Interviewer: The target is the C-terminal domain of the gliding motility-associated protein GldM, from Bacteroidota. Its sequence: MAATASLVAQSQKKEEAKAEDKSKMKPKAKPIPTYLGNSDLSSGMISKELFDSLLMQGVTSKDSAGRPYKVANFLFTYGERNLYEDSIGNPMILVDYLSEFCNGDTLTTFLKKNVPERSKAGDTVIFDQITVVSPEGKGASGKFMKFVLTK
The starting binder: QTFREILRKMTREEKKRLFRALMRLSEEAKKESMEDYRRILDLAFEIVESLRSGEVPEGEDSEENFEKVAEYVKENFPKFYEEFMEILRQ

Structure prediction before any mutation:
Amino acid sequence: MAATASLVAQSQKKEEAKAEDKSKMKPKAKPIPTYLGNSDLSSGMISKELFDSLLMQGVTSKDSAGRPYKVANFLFTYGERNLYEDSIGNPMILVDYLSEFCNGDTLTTFLKKNVPERSKAGDTVIFDQITVVSPEGKGASGKFMKFVLTK
Amino acid sequence: QTFREILRKMTREEKKRLFRALMRLSEEAKKESMEDYRRILDLAFEIVESLRSGEVPEGEDSEENFEKVAEYVKENFPKFYEEFMEILRQ
């Protein structure tokens, strides 16, 4: 909703310097920590082998006190590094992105099969738009995760 | 001799030719072994990285460069050596 307003941040920088009332707007809640499977891994480099194993366990979430949150849904993006030639024959690497919405805390059956089969060292995976639910039933944002696969 | 060391002596045009040969070879390897397919693709990725690095050597085209590549393929991918050589002749 407010993403459009932030695009004019350059002209509003002067306004912010004088308007203390912007600090009184509801602050964004801190995202709840998220992890790949039953691990402590939240982002960074991960071996292909470990990634494939943890991927089957889905996404987990807990707050700083260790209270478990349910992961309700997330957007999964796979960035595949592929080899191409341009129109004059120059070899190049491009990243092809595939995004799918996952309802629940695990990948779809299609993703569970296809990502391990296609992915390789150098590829990227992103868990974004993560929705979690507190033990009390309140919705919150889960922390974005990005992994780069290694050998 | 590592593949990276061989690439350093190759011209841009030699690297492009080798790239095409390895891509064709990888498609044949894929029919038999995903492991070999991936290993050949890794070489093709190294070629692209070499072309992007700006460390392209000042050499000229040389039969020696492809002789060294052929030796590398024979040692590391013996099952595909004859097909690699056939592809290069085209």

Designer: Every structure and every verdict here is computed: a structure prediction model's interface score, not a laboratory assay, decides whether a change counts as helpful or harmful.

Interviewer: Round one makes two replacements on the binder, F19→W+F45→N. What happens?

Designer: The pair is predicted to be strongly deleterious, so the starting design remains the baseline. There, F19 on helix 2 rests against the target's L83, E85 and P91, while F45 on helix 3 covers R81, L83, I93 and K120. With both changed, the model no longer settles on a trustworthy placement, so the new contacts can't be read. Asparagine is a small polar side chain where a large aromatic one had been, which may contribute, but the pair doesn't show which replacement does the harm.

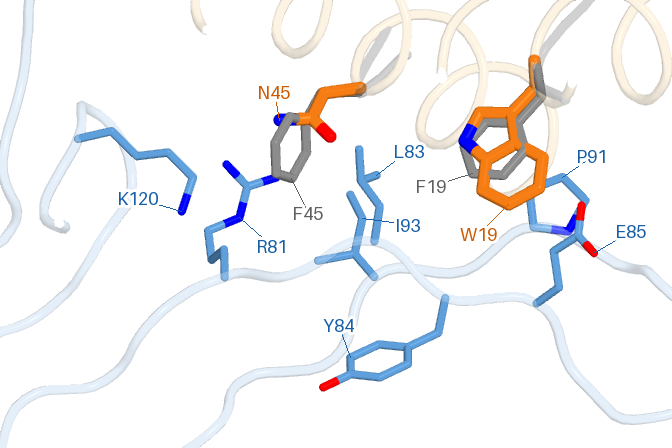
F19→W and F45→N laid onto the earlier design's pose, with the old side chains gray, the new ones orange and target residues including L83, P91 and I93 blue. Only one of the repeated predictions is pictured each time, with dashes for its possible hydrogen bonds; the discussion ignores those that don't recur across predictions.

Interviewer: Next is M23→E, further along helix 2. Does a charge work there?

Designer: No, it is predicted to be deleterious, and the baseline keeps M23. The methionine lies against the target's L83. Glutamate gives up that contact and sits near the target's E85, another negative charge. L41 on the binder picks up contacts with L83 and K120, but they don't make up the difference. The likely reason is the swap of a greasy contact for a repulsive one.

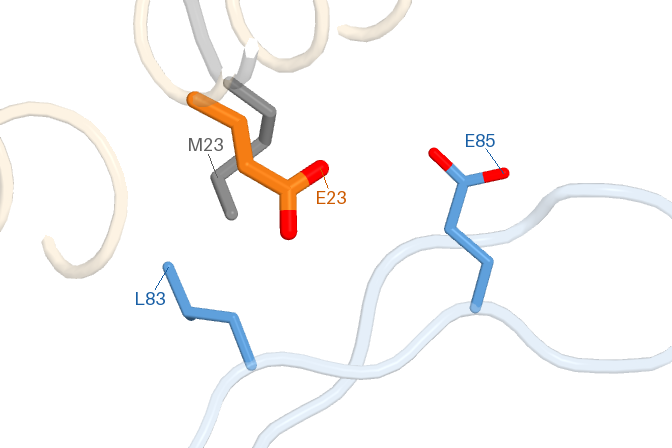
M23→E beside the target's L83 and E85.

Interviewer: Round three combines R20→H+E49→M. Both positions carry charges, so how does the pair fare?

Designer: It is predicted to be damaging, and neither replacement is kept. In the baseline, R20 forms a salt bridge with the target's E85, and E49 forms one with the target's R81. H20 still reaches E85 through a hydrogen bond and some packing, whereas M49 trades its salt bridge for contact with I93. Losing charge pairing probably costs more than the new contact returns, though the two effects can't be separated.

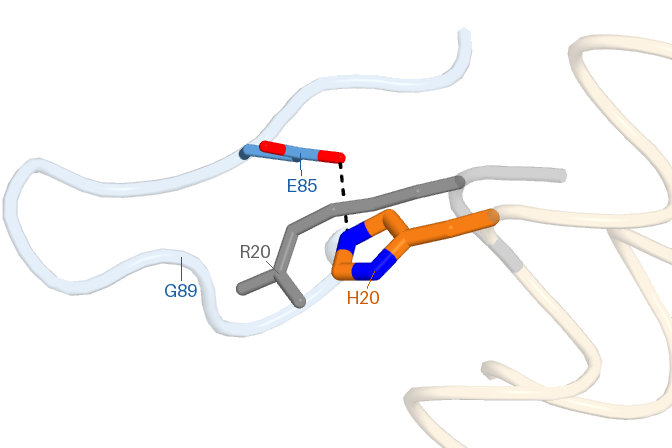
R20→H near the target's E85 and G89.

Interviewer: Now F45→M alone. Methionine is also hydrophobic, so is it a fair substitute?

Designer: Not by this prediction: it is deleterious, and F45 stays. M45 still touches the target's R81, L83 and I93 but loses K120. Both side chains are greasy, so hydrophobicity alone doesn't seem to be enough. The flat aromatic ring may suit this patch better than a flexible chain.

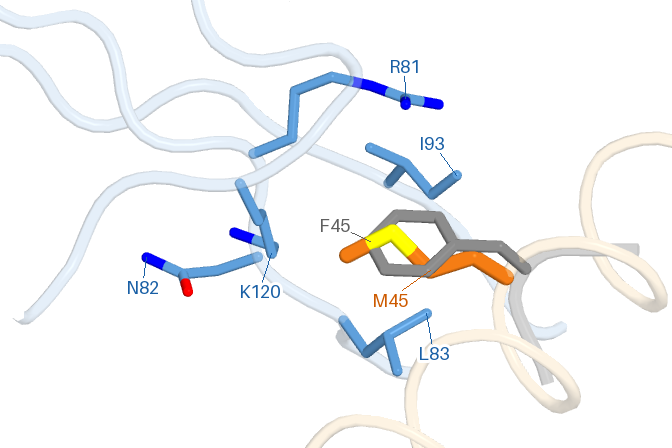
F45→M among the target's R81, L83, I93 and K120.

Interviewer: Round five puts charges at two positions, F19→E+V48→R. What is the verdict?

Designer: Strongly damaging, according to the prediction, and the baseline is unchanged. F19 had been covering L83, E85 and P91, and V48 on helix 3 had been covering P91, M92 and I93. The model finds no reliable arrangement for the altered complex. Charged groups replacing two hydrophobic ones is a plausible cause, and E19 would also face a target surface that includes the acidic E85. The separate contributions remain unknown.

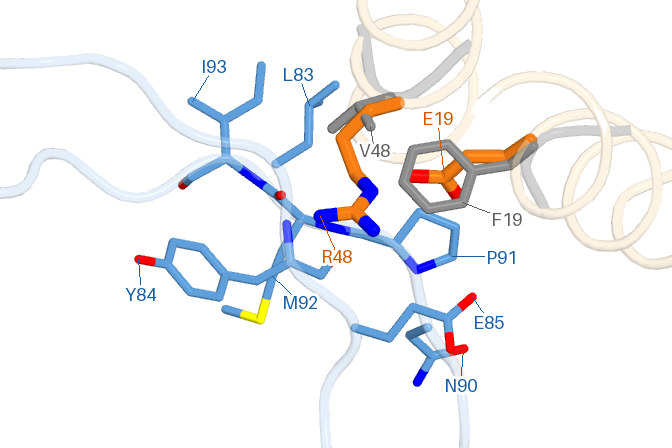
F19→E and V48→R laid onto the earlier design's pose, near the target's L83, E85, P91 and I93.

Interviewer: F19→D+V48→I keeps position 48 hydrophobic. Does that change the picture?

Designer: The pair is still predicted to be highly deleterious, and the baseline holds. Again the predicted complex is too uncertain for its contacts to be trusted. Isoleucine is close in character to the valine it replaces, so the short, negatively charged D19 is the likelier culprit, but this round doesn't prove it.

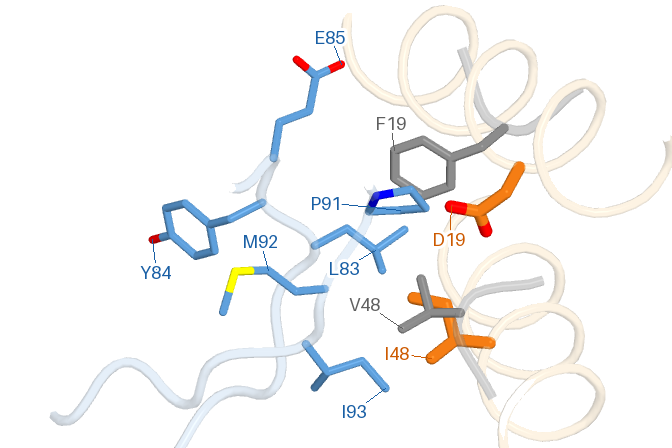
F19→D and V48→I near the target's L83, E85, P91 and M92.

Interviewer: F19→N comes by itself, polar but uncharged. Is position 19 more forgiving without the charge?

Designer: It isn't: the replacement is predicted to be severely damaging, and F19 is retained. N19 keeps only P91, losing L83 and E85. Elsewhere, K16 lets go of P91 and E49 loses its salt bridge with the target's R81, while L41 gains contact with K120. A small polar side chain probably can't replace the phenylalanine's broad greasy surface, and this time no second replacement clouds the result.

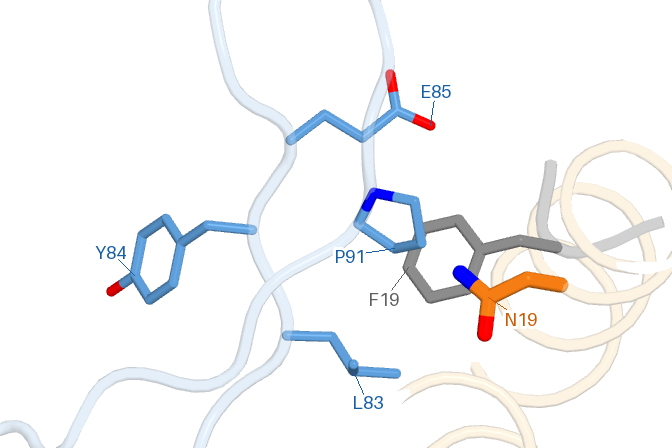
F19→N beside the target's L83, E85 and P91.

Interviewer: Round eight is K16→E+M23→F, a reversed charge plus an aromatic ring. How do they do together?

Designer: Together they are predicted to be strongly deleterious, so neither goes forward. K16 had been hydrogen-bonded to the target's N90 and resting on N90 and P91; E16 keeps only P91. F23 still covers L83, just as M23 did. The visible loss is therefore at position 16, which makes the charge reversal the stronger suspect, without clearing the phenylalanine.

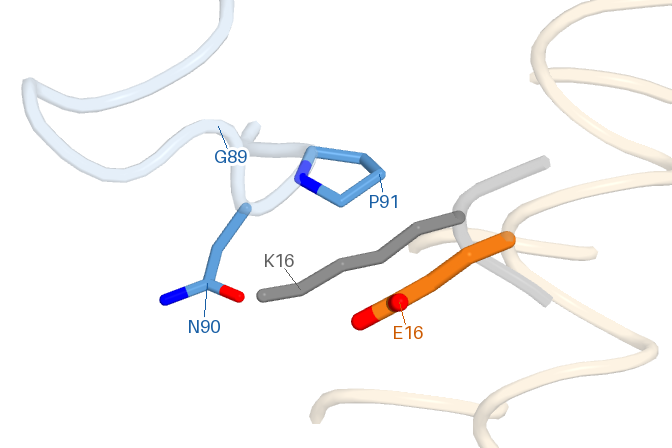
K16→E near the target's G89, N90 and P91.

Interviewer: F45→Y keeps the ring and adds a hydroxyl. Is that tolerated?

Designer: It is predicted to be deleterious, and F45 stays in the baseline. On paper the contacts look better: Y45 touches the same R81, L83, I93 and K120, and its side chain adds a hydrogen bond to the backbone of R81. The contacts therefore don't explain the decline. One possibility is that placing a polar group in a largely greasy setting costs more than the bond repays.

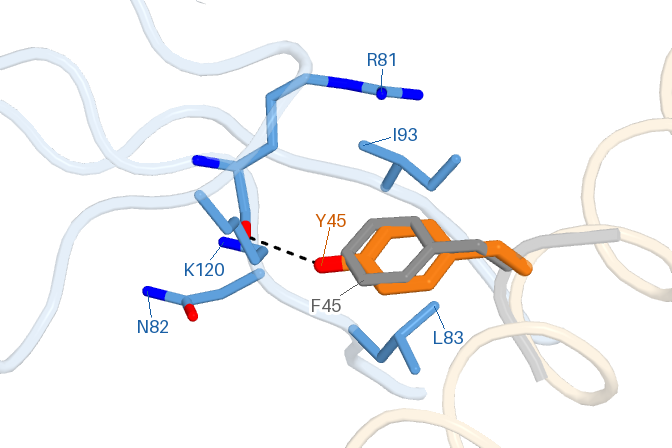
F45→Y among the target's R81, L83, I93 and K120.

Interviewer: Next, F45→Q+V48→L. What does the prediction say?

Designer: That it is strongly damaging, leaving the baseline as it was. L48 keeps all of V48's partners, P91, M92 and I93, but Q45 holds on to I93 alone. The binder also shifts on the target. F19 exchanges E85 for I93, M23 gains Y84 and E85, K16 loses N90, and the salt bridge between E49 and R81 disappears. A polar side chain replacing the aromatic one may drive this, though the leucine can't be ruled out.

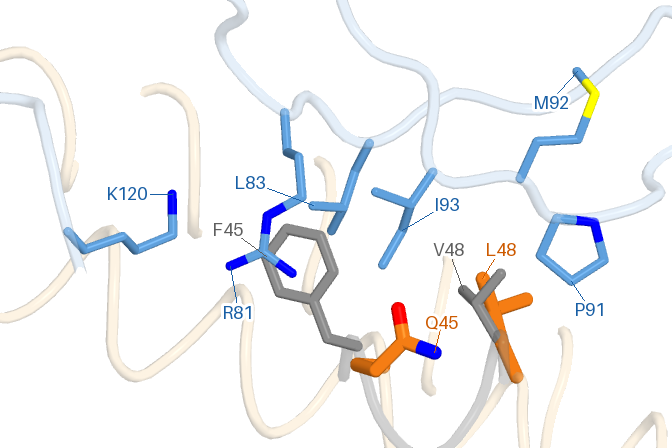
F45→Q and V48→L near the target's R81, L83, P91 and I93.

Interviewer: F19→M tests a greasy side chain without a ring. Does it hold up?

Designer: No, it is predicted to be profoundly deleterious, and F19 remains. The model has no dependable placement for this variant, so there are no new contacts to compare with the old ones on L83, E85 and P91. Since methionine is hydrophobic too, the result hints that position 19 needs the aromatic ring itself.

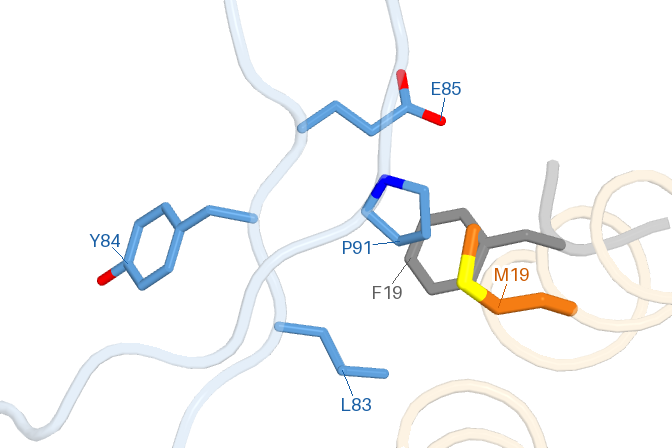
F19→M beside the target's L83, E85 and P91.

Interviewer: Round twelve pairs F19→V+L41→F, so one ring goes and another arrives on helix 3. What is the balance?

Designer: Heavily negative: the pair is predicted to be very damaging, and the baseline keeps F19 and L41. V19 retains only P91. F41 does much more than L41, which had only grazed L83: it now covers N82, L83 and K120. R38 also gains K48 and K120, while V48 loses M92. The smaller side chain at 19 probably outweighs those gains, so the new ring at 41 doesn't rescue the design.

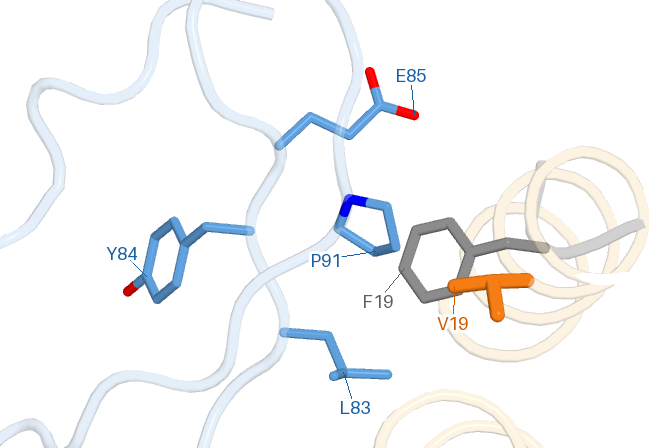
F19→V beside the target's L83, E85 and P91.

Interviewer: L41→F returns, now as R20→G+L41→F with F19 intact. What happens this time?

Designer: This pair is predicted to be beneficial, and both replacements enter the baseline. F41 spreads over R81, N82, L83, I93 and K120. G20 gives up the salt bridge with E85 and hardly touches it. K16 moves from N90 to G89, its side chain now hydrogen-bonded to the backbone of I88, and F19 adds Y84. F45 drops L83 and K120, keeping R81 and I93. The large aromatic surface at 41 is the likeliest source of the gain, but the glycine's own effect isn't isolated.

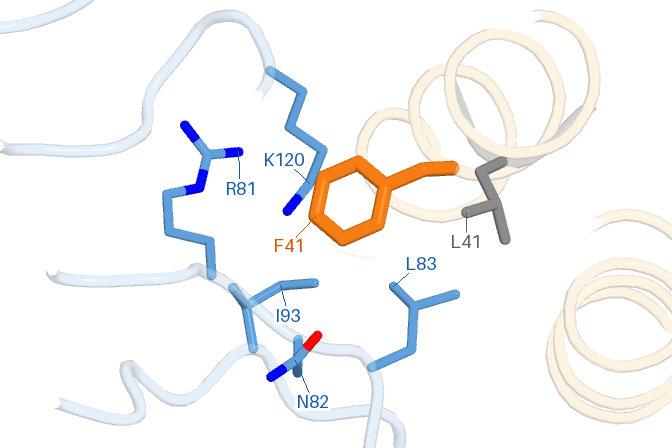
L41→F among the target's R81, N82, L83, I93 and K120.

Interviewer: On that new baseline, K16→A removes the lysine's long side chain. Can the design spare it?

Designer: Apparently not: the replacement is predicted to be severely deleterious, and K16 stays. The lysine's hydrogen bond to the backbone of I88 and its contacts with G89 and P91 have no counterpart that can be read, because the model loses confidence in the complex. Alanine is too short and nonpolar to offer the same hydrogen bond, which probably matters here.

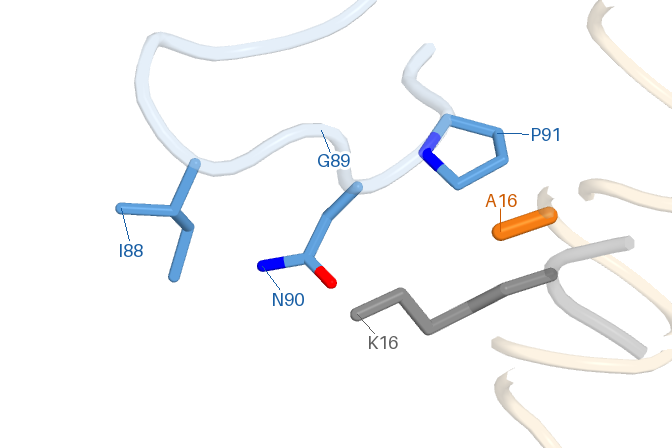
K16→A near the target's I88, G89, N90 and P91.

Interviewer: F45→W brings a larger ring to position 45. Is there room for it?

Designer: It is predicted to be advantageous, and W45 joins G20 and F41 in the baseline. The listed partners don't change: both side chains rest on R81 and I93. The contacts alone therefore don't account for the improvement. Tryptophan's larger aromatic surface may cover those same residues more fully.

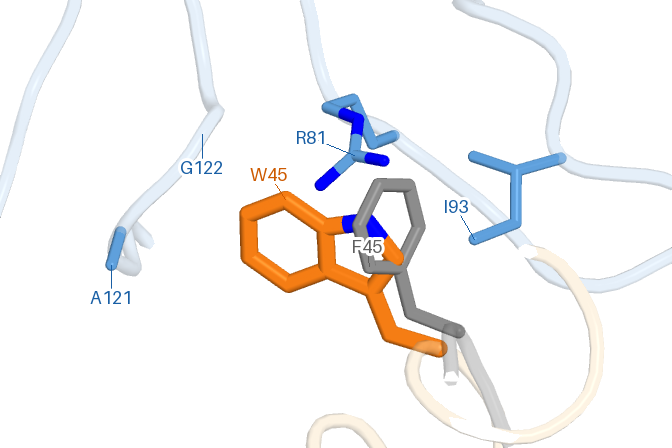
F45→W near the target's R81, I93, A121 and G122.

Interviewer: F41→A then strips the ring from position 41. How much does the design depend on it?

Designer: A great deal, it seems: the replacement is predicted to be strongly damaging, and F41 is kept. A41 only brushes L83, where F41 had covered R81, N82, L83, I93 and K120. W45 gains L83, but K16 loses P91, and both F19 and M23 lose Y84. The simplest reading is that too much hydrophobic surface is gone, and here the effect belongs to position 41 alone.

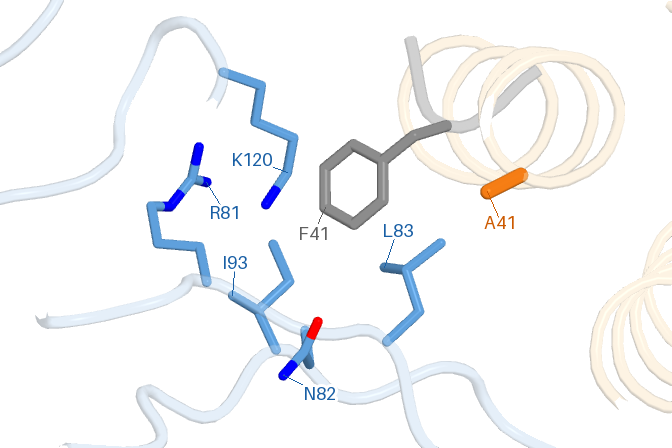
F41→A among the target's R81, N82, L83, I93 and K120.

Interviewer: The last round is G20→H+F41→L. Can a hydrogen bond at 20 offset a smaller side chain at 41?

Designer: The prediction says no: the pair is strongly deleterious, and the baseline stands. H20 does gain a hydrogen bond and packing with E85, but L41 barely meets L83. The binder shifts, K16 goes back from the backbone of I88 to N90 and loses P91, F19 loses Y84, and W45 gains N82. Losing the ring at 41 is the probable cause, in line with the alanine result, though H20 may contribute.

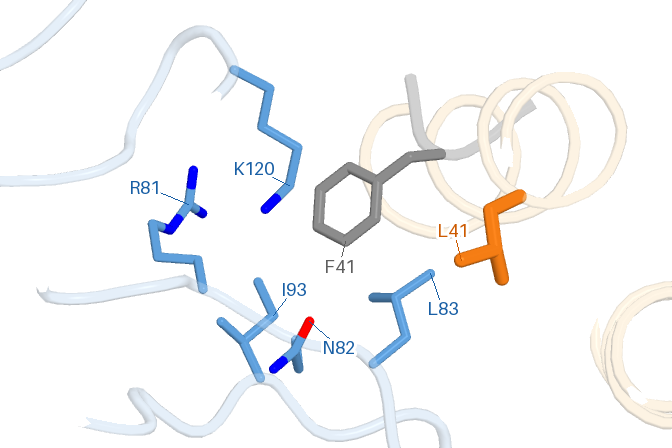
F41→L among the target's R81, N82, L83, I93 and K120.

Interviewer: Which design finishes as the overall best?

Designer: The one carrying R20→G, L41→F and F45→W, predicted to be far better than the starting design. Its sequence: QTFREILRKMTREEKKRLFGALMRLSEEAKKESMEDYRRIFDLAWEIVESLRSGEVPEGEDSEENFEKVAEYVKENFPKFYEEFMEILRQ

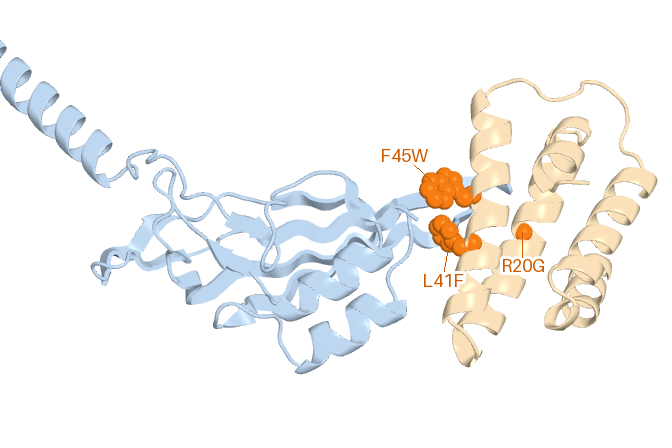
The whole final complex, with the target pale blue, the binder pale orange and the side chains that differ from the start shown as orange spheres.

Interviewer: So what does this target want from a binder?

Designer: The predictions favor large aromatic side chains over the strand surface around R81, L83, Y84, P91 and I93. Position 19 wants phenylalanine: asparagine and methionine each fail badly alone, and every pair that changes F19 fails too. Position 41 also wants phenylalanine, since alanine alone is very costly. Position 45 favors tryptophan over phenylalanine, while methionine and tyrosine both do worse than phenylalanine there, although they were tried before F41 was in place.

Beside that surface, position 16 needs a lysine that can hydrogen-bond near I88 to N90; alanine alone is badly damaging. Position 23 suits a greasy methionine, and an acid there should be avoided because E85 is close. Acids at 19 also look unwise, though they were only tried in pairs.

Some questions stay open. R20 can be given up in the company of F41, but whether glycine itself helps is unknown. V48 and E49 were changed only alongside other residues, so keeping them is the cautious choice. The final model also shows K30 paired with E80, D42 with K151, and R38's side chain hydrogen-bonded to the backbone of P116, E117 and S119. These contacts look worth preserving, but no round tests them.